# Reshaping a minibinder for a phage helix-turn-helix protein

The binder covers a mostly helical surface on a helix-turn-helix domain containing protein from an uncultured Caudovirales phage. This surface combines a nonpolar patch with glutamines and positively charged side chains.

Target sequence: MSSEIKAMNLPRQQAKLYAALASGTDVLIDDLFRILMDREPPKTAQQHLGPYIVKLNRRLQTHGMVVSPGALKRTYALKKLQVQK

Starting binder, 94 residues: MSDVDFDLLDRLLREWVKDPADRRRLFEIAREVSEGRSPEEAYRLFHRRVRADPSFSRETKFGGYTAFGIALAGIIDDEDELERFLRLYEEVLS

The predicted pose of the binder on its target:
Amino acid sequence: MSSEIKAMNLPRQQAKLYAALASGTDVLIDDLFRILMDREPPKTAQQHLGPYIVKLNRRLQTHGMVVSPGALKRTYALKKLQVQK
Amino acid sequence: MSDVDFDLLDRLLREWVKDPADRRRLFEIAREVSEGRSPEEAYRLFHRRVRADPSFSRETKFGGYTAFGIALAGIIDDEDELERFLRLYEEVLS
Repeated sequence: MSSEIKAMNLPRQQAKLYAALASGTDVLIDDLFRILMDREPPKTAQQHLGPYIVKLNRRLQTHGMVVSPGALKRTYALKKLQVQK
Repeated sequence: MSDVDFDLLDRLLREWVKDPADRRRLFEIAREVSEGRSPEEAYRLFHRRVRADPSFSRETKFGGYTAFGIALAGIIDDEDELERFLRLYEEVLS
């Protein structure tokens, strides 16, 4: 687990999502679902991920980051926010 | 309690529900069922009311379940409560 994960004190499932997205590359929704749920993704995988993404984003917001749709279809990516106030 | 993020709910309804009139009706139901209830109680009542209403299409109903479910999950801080809620959410979506 990266030092960033420990510094943010992420709950276990949020830490799994962050670790999968940490490189900043586009990650398929189905792959995120497999990582988080440990089963084959249904057609509604994106809807199932929604609560986990929103919880993670609340923590990431205070660290200048966000998870949002990637450039490739059916992906999410970790992105940097402008942190200036 | 009633600290549901209704701005987030509005954005999620726009993402998941196409018909503006349906968005408005679902939003009103969500507000009503949230009053004085836990997230789990609110979601069970929302599902019951929306499922029973024949004026909503199947697509609209599932969009509502998705939008309200995400909004409610966002305010649950207790991990055990969240796990119970997410099992309910997954059941509703199945």

All structures and outcomes here are computed, so read every effect on binding as a prediction. Each trial is compared with the parent, the best design so far, and substitutions carry forward only when a new parent is named.

## Trial 1: E15H, G74A, L86F

Binder E15 grazes target Q46, G74 hydrogen-bonds through its backbone to target R58, and L86 rests on target P51 and Y52. What happens when all three change?

The predicted effect is strongly negative. H15 has no steady contact, while A74 and F86 keep the old partners. The larger F86 may crowd the interface, but no substitution is isolated.

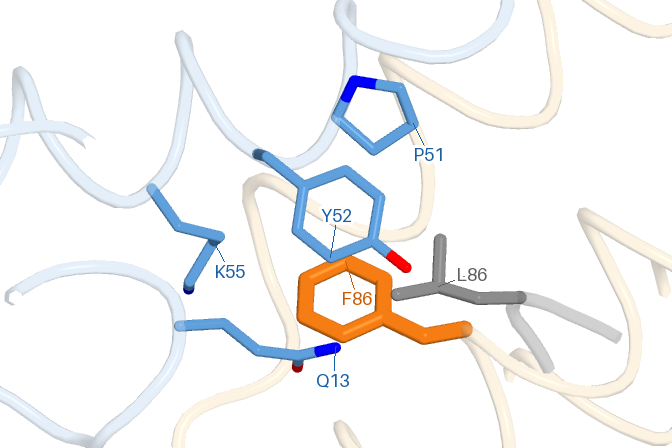
L86F beside target P51 and Y52, with the old side chain gray, the new one orange and target residues blue. These views use one predicted model apiece and draw its polar contacts as dashes; only those that persist from model to model count as bonds in the text.

## Trial 2: Y89F

Binder Y89 lies against target Q47 and P51 and hydrogen-bonds to the Q47 backbone. Does its hydroxyl matter?

The predicted effect is neutral. F89 loses the bond but keeps the packing, suggesting that the ring does most of the work.

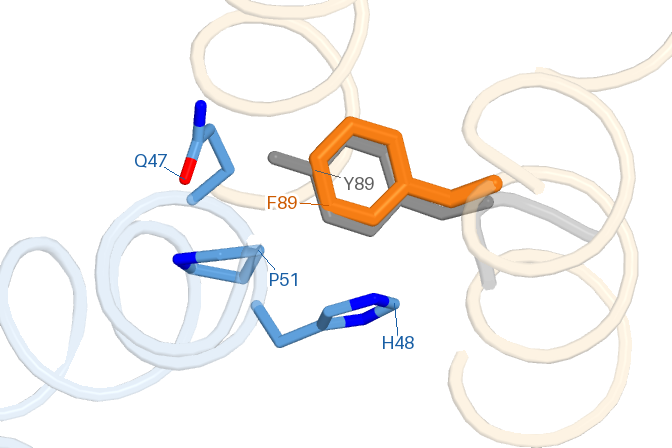
Y89F with target Q47, H48 and P51.

## Trial 3: L82F, E83Q

Binder L82 leans on target K55, and E83 has no steady partner. How do an aromatic ring and an amide fare?

The predicted effect is positive, and this design becomes the parent. F82 reaches target P51 and Y52 as well as K55, and Q83 hydrogen-bonds to target Q13. Either gain could outweigh the lost contacts of binder E90 with target R39 and binder L93 with target H48.

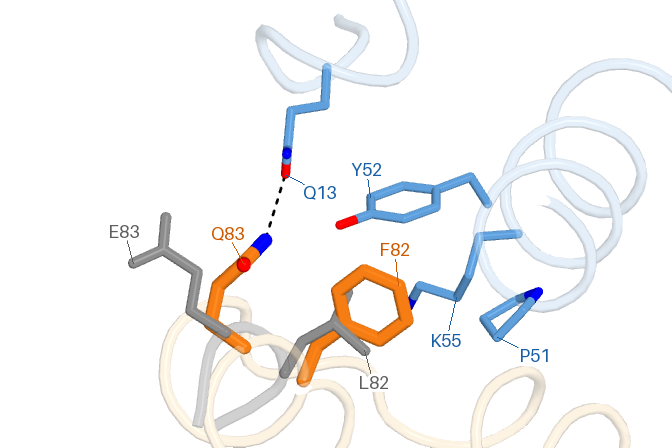
L82F and E83Q with target Q13, P51, Y52 and K55.

## Trial 4: Y89W

Would tryptophan suit the place where binder Y89 meets target Q47 and P51?

Here the predicted effect is strongly negative. W89 adds contact with target H48 and loses the hydrogen bond. Since phenylalanine does without that bond, the larger ring is the likelier problem.

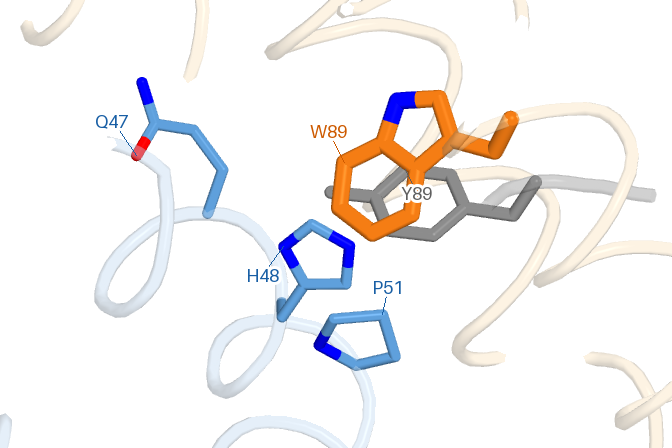
Y89W with target Q47, H48 and P51.

## Trial 5: G74Y

Binder G74 offers target R58 only its backbone. What does a large side chain add?

The predicted effect is negligible. Y74 keeps the backbone bond and settles against target V54 and R58. There seems to be room here, but filling it is not enough.

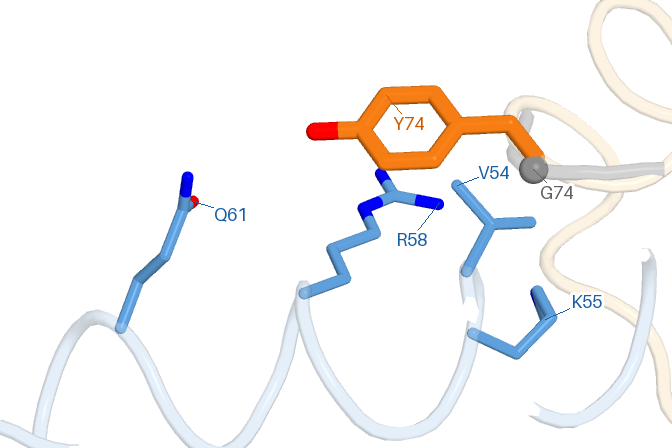
G74Y with target V54, K55 and R58.

## Trial 6: E15M, I76R, Q83K

Binder E15 brushes target Q46, the I76 backbone bonds to target K55, and Q83 bonds to target Q13. How does a more positively charged binder fare?

A strongly negative effect is predicted, with no reliable placement of the binder. Repulsion from target K55 and R58 is plausible, but there are no contacts to confirm it.

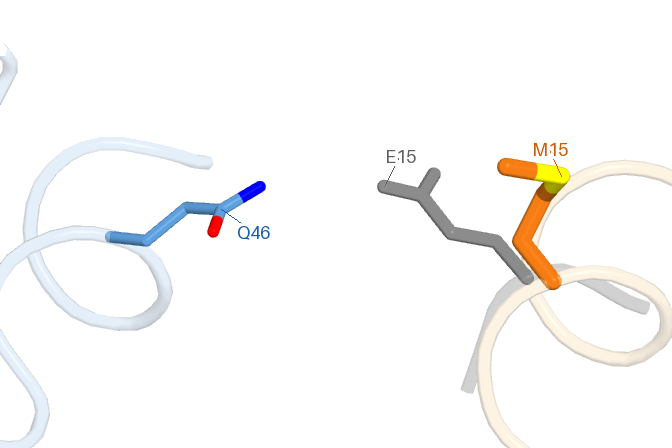
E15M near target Q46, with the variant laid onto the parent's pose.

## Trial 7: T66Q, Y89F

Binder T66 and Y89 both touch target Q47. What follows from lengthening one and trimming the other?

The predicted effect is sharply negative, and the binding pose becomes uncertain. Y89F alone is neutral in an earlier parent, so suspicion falls on the longer Q66 or on the combination.

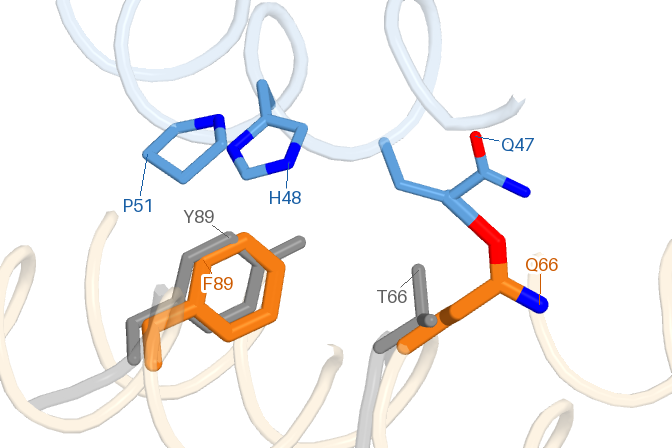
Y89F and T66Q with target Q47, H48 and P51.

## Trial 8: T66H, I75D, E79V

Binder T66 sits against target Q47, I75 skims target R58, and E79 lightly touches target P11 and Q13. What do these replacements bring?

They bring a strongly negative predicted effect and no dependable pose. H66 may be too bulky, or the charged D75 may disturb the binder's own packing.

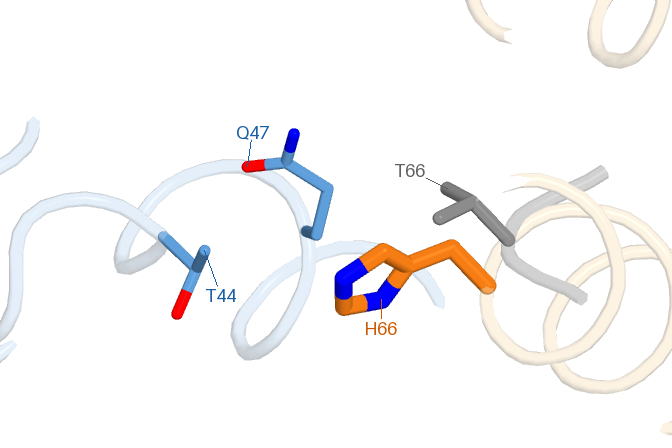
T66H with target T44 and Q47.

## Trial 9: I70M, I76N, D77E

Binder I70 covers target G50, P51 and V54, while the I76 backbone bonds to target K55. In this parent, D77 forms a salt bridge with target R58. How much do these side chains matter?

The predicted effect is negative, and the binder adopts a different pose. M70 retains only V54, the N76 backbone bonds to R58, and E77 hardly reaches R58. Reduced nonpolar cover and the lost salt bridge may both contribute.

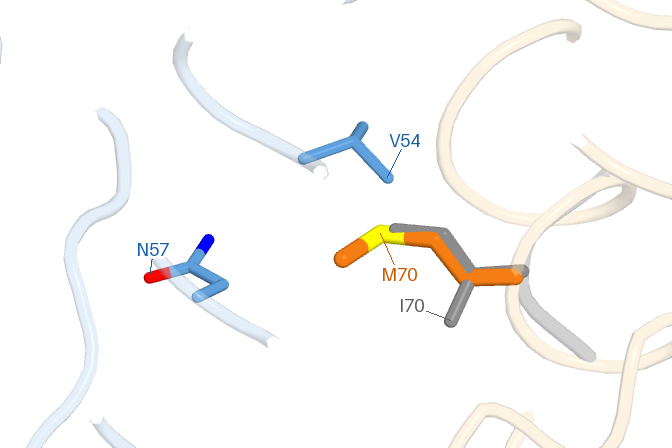
I70M with target V54 and N57, with the old binder laid onto the new pose.

## Trial 10: T66Y, G74Q, Q83L

Binder T66 contacts target Q47, the G74 backbone bonds to target R58, and Q83 bonds to target Q13. What happens with tyrosine, glutamine and leucine in their places?

For this set, the predicted effect is strongly negative. Y66 still meets Q47, and Q74 adds packing against target V54 and R58. However, L83 cannot keep the Q13 bond, and binder W16 leaves target Q46. Those losses, or crowding at 66, may be responsible.

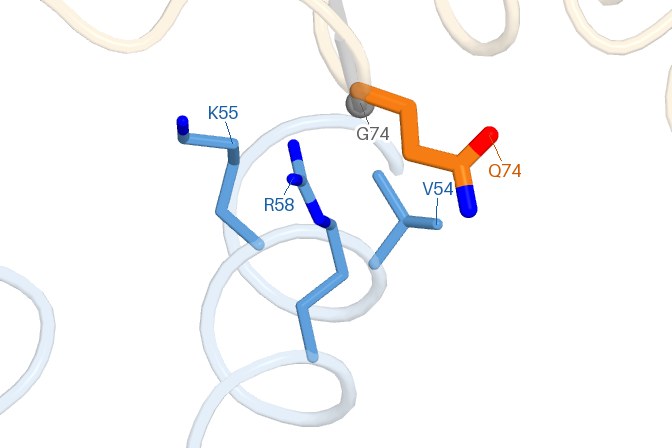
G74Q with target V54, K55 and R58.

## Trial 11: I70D, A73V, E79A

Binder I70 spans target G50, P51 and V54, A73 touches P51, and E79 grazes target P11 and Q13. How does the interface respond to changing all three?

The predicted effect is heavily negative. V73 keeps P51, but D70 and A79 have no steady partners. The pose shifts, pulling binder T66 and Y89 out of their packing with target Q47 and breaking the Q83 bond. A charge facing the nonpolar patch is a likely cause.

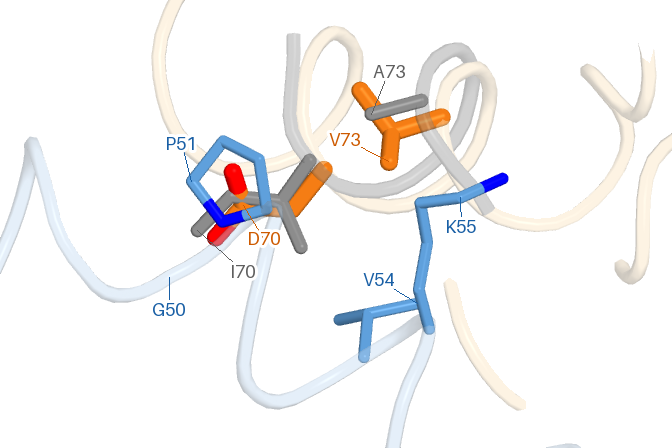
I70D and A73V with target G50, P51, V54 and K55.

## Trial 12: G74D

What does an acid do in place of binder G74, whose backbone bonds to target R58?

The predicted effect is positive, giving a new parent. D74 forms a salt bridge with R58, touches target V54 and bonds through its backbone to target K55. Binder D77 now pairs with K55 too. Since tyrosine also reaches V54 without benefit, charge pairing probably explains the gain.

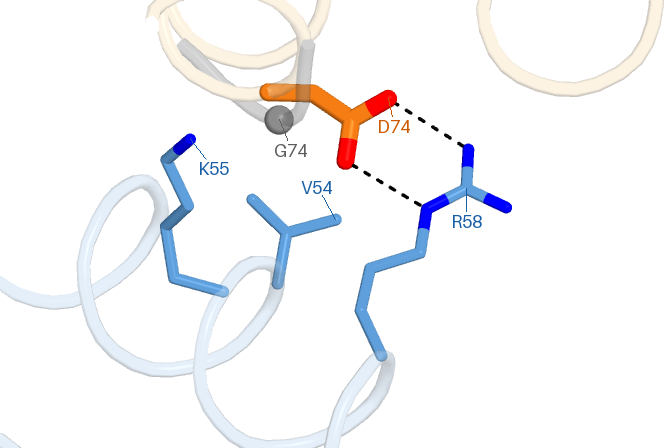
G74D with target V54, K55 and R58.

## Trial 13: E15Q

Binder E15 only brushes target Q46. Does its charge count?

The predicted effect is neutral. Q15 makes the same faint contact, so the charge seems unimportant at this edge.

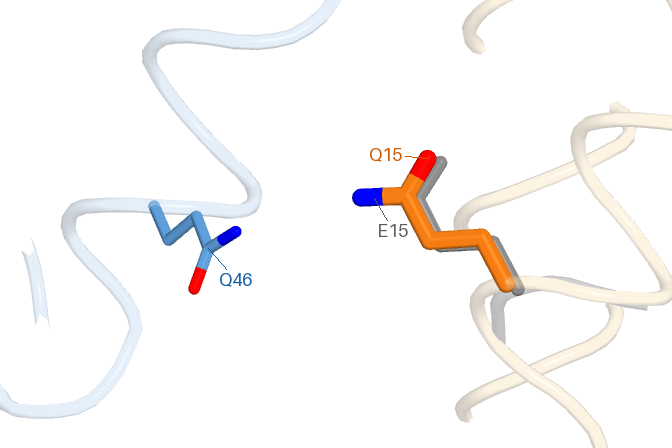
E15Q beside target Q46.

## Trial 14: S38T, F62L, L86V

Binder S38 and F62 have no steady target partners, while L86 rests on target P51 and Y52. What comes of changing them together?

A positive effect is predicted, and this design takes over as parent. T38 stays off the interface, L62 grazes target T44 and Q47, and V86 keeps only Y52. Smaller side chains may let the helices settle better, but the contacts neither explain the gain nor single out a substitution.

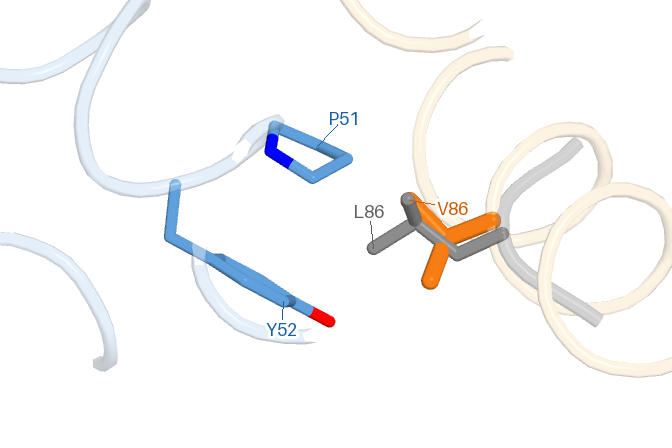
L86V with target P51 and Y52.

## Trial 15: E15Q, R23A

Binder E15 skims target Q46, and R23 has no steady target contact. What if both lose their charge?

The predicted effect is negligible. Q15 still skims Q46 and A23 has no partner, consistent with both being peripheral.

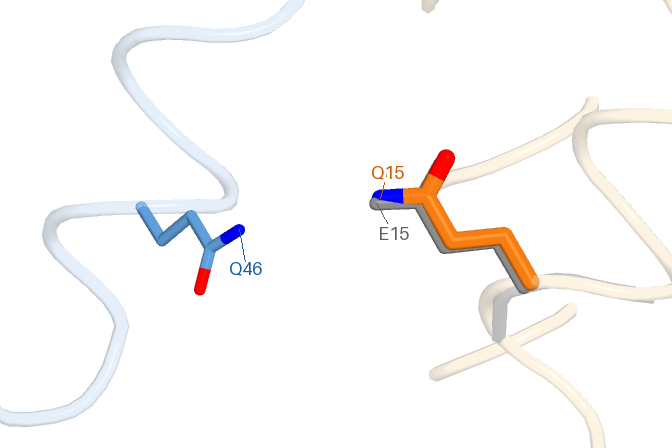
E15Q near target Q46.

## Trial 16: I76V, L93T

The backbone of binder I76 bonds to target K55, and L93 lies against target Q47 and H48 in this parent. How do shorter side chains fare?

The predicted effect is negative. V76 keeps its bond, but T93 loses steady contact. That lost packing probably outweighs new hydrogen bonds from binder T66 to Q47 and binder E90 to H48.

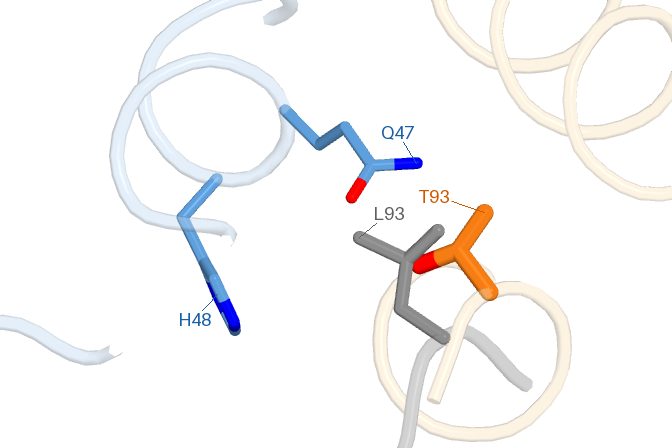
L93T with target Q47 and H48.

## Trial 17: L62I, I70L, D77E

Binder L62 grazes target T44 and Q47, I70 covers target G50, P51 and V54, and D77 pairs with target K55. What do close chemical relatives do here?

Together they have a negative predicted effect. I62 still grazes Q47 and L70 keeps its partners, but E77 loses the salt bridge. Glutamate's extra length may misplace the charge, though altered packing could also contribute.

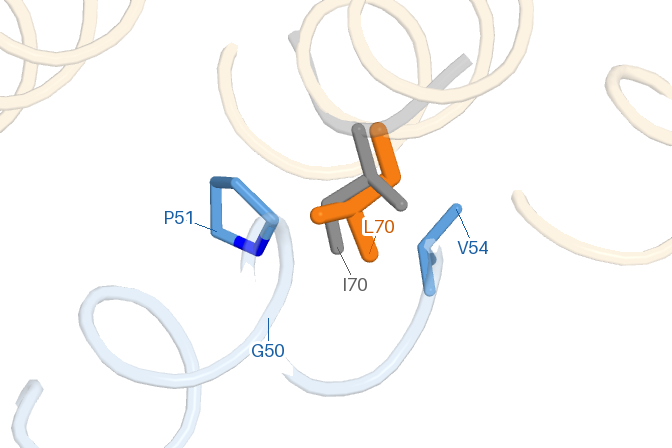
I70L with target G50, P51 and V54.

## What this target wants from a binder

The best design comes from trial 14 and carries S38T, F62L, G74D, L82F, E83Q and L86V. Its predicted binding is far better than that of the start, with a confidently modelled interface.

Final binder: MSDVDFDLLDRLLREWVKDPADRRRLFEIAREVSEGRTPEEAYRLFHRRVRADPSFSRETKLGGYTAFGIALADIIDDEDEFQRFVRLYEEVLS

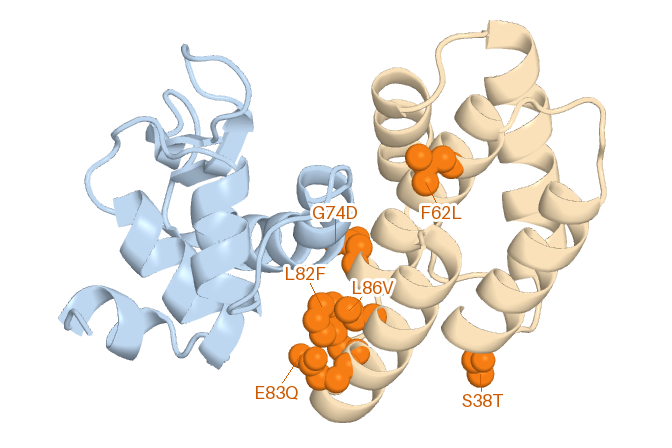
The final complex, with the target pale blue, the binder pale orange and side chains that differ from the start as orange spheres.

The predictions favor nonpolar cover for target G50, P51, Y52 and V54, supplied by binder I70, A73, F82 and V86. Around target Q47 they favor binder W16, a small T66, tyrosine or phenylalanine at 89, and leucine at 93. Binder Q83 adds a hydrogen bond to target Q13.

Target K55 and R58 are best met by short acids. Binder D74 and D5 pair with R58, while D77 pairs with K55, supported by backbone bonds from binder positions 74 and 76.

The clearest thing to avoid is tryptophan at binder position 89. With less certainty, because these substitutions come in groups, the predictions also disfavor larger residues at 66 or 86, replacing I70, glutamate at 77, threonine at 93 and added positive charge near the target's basic residues.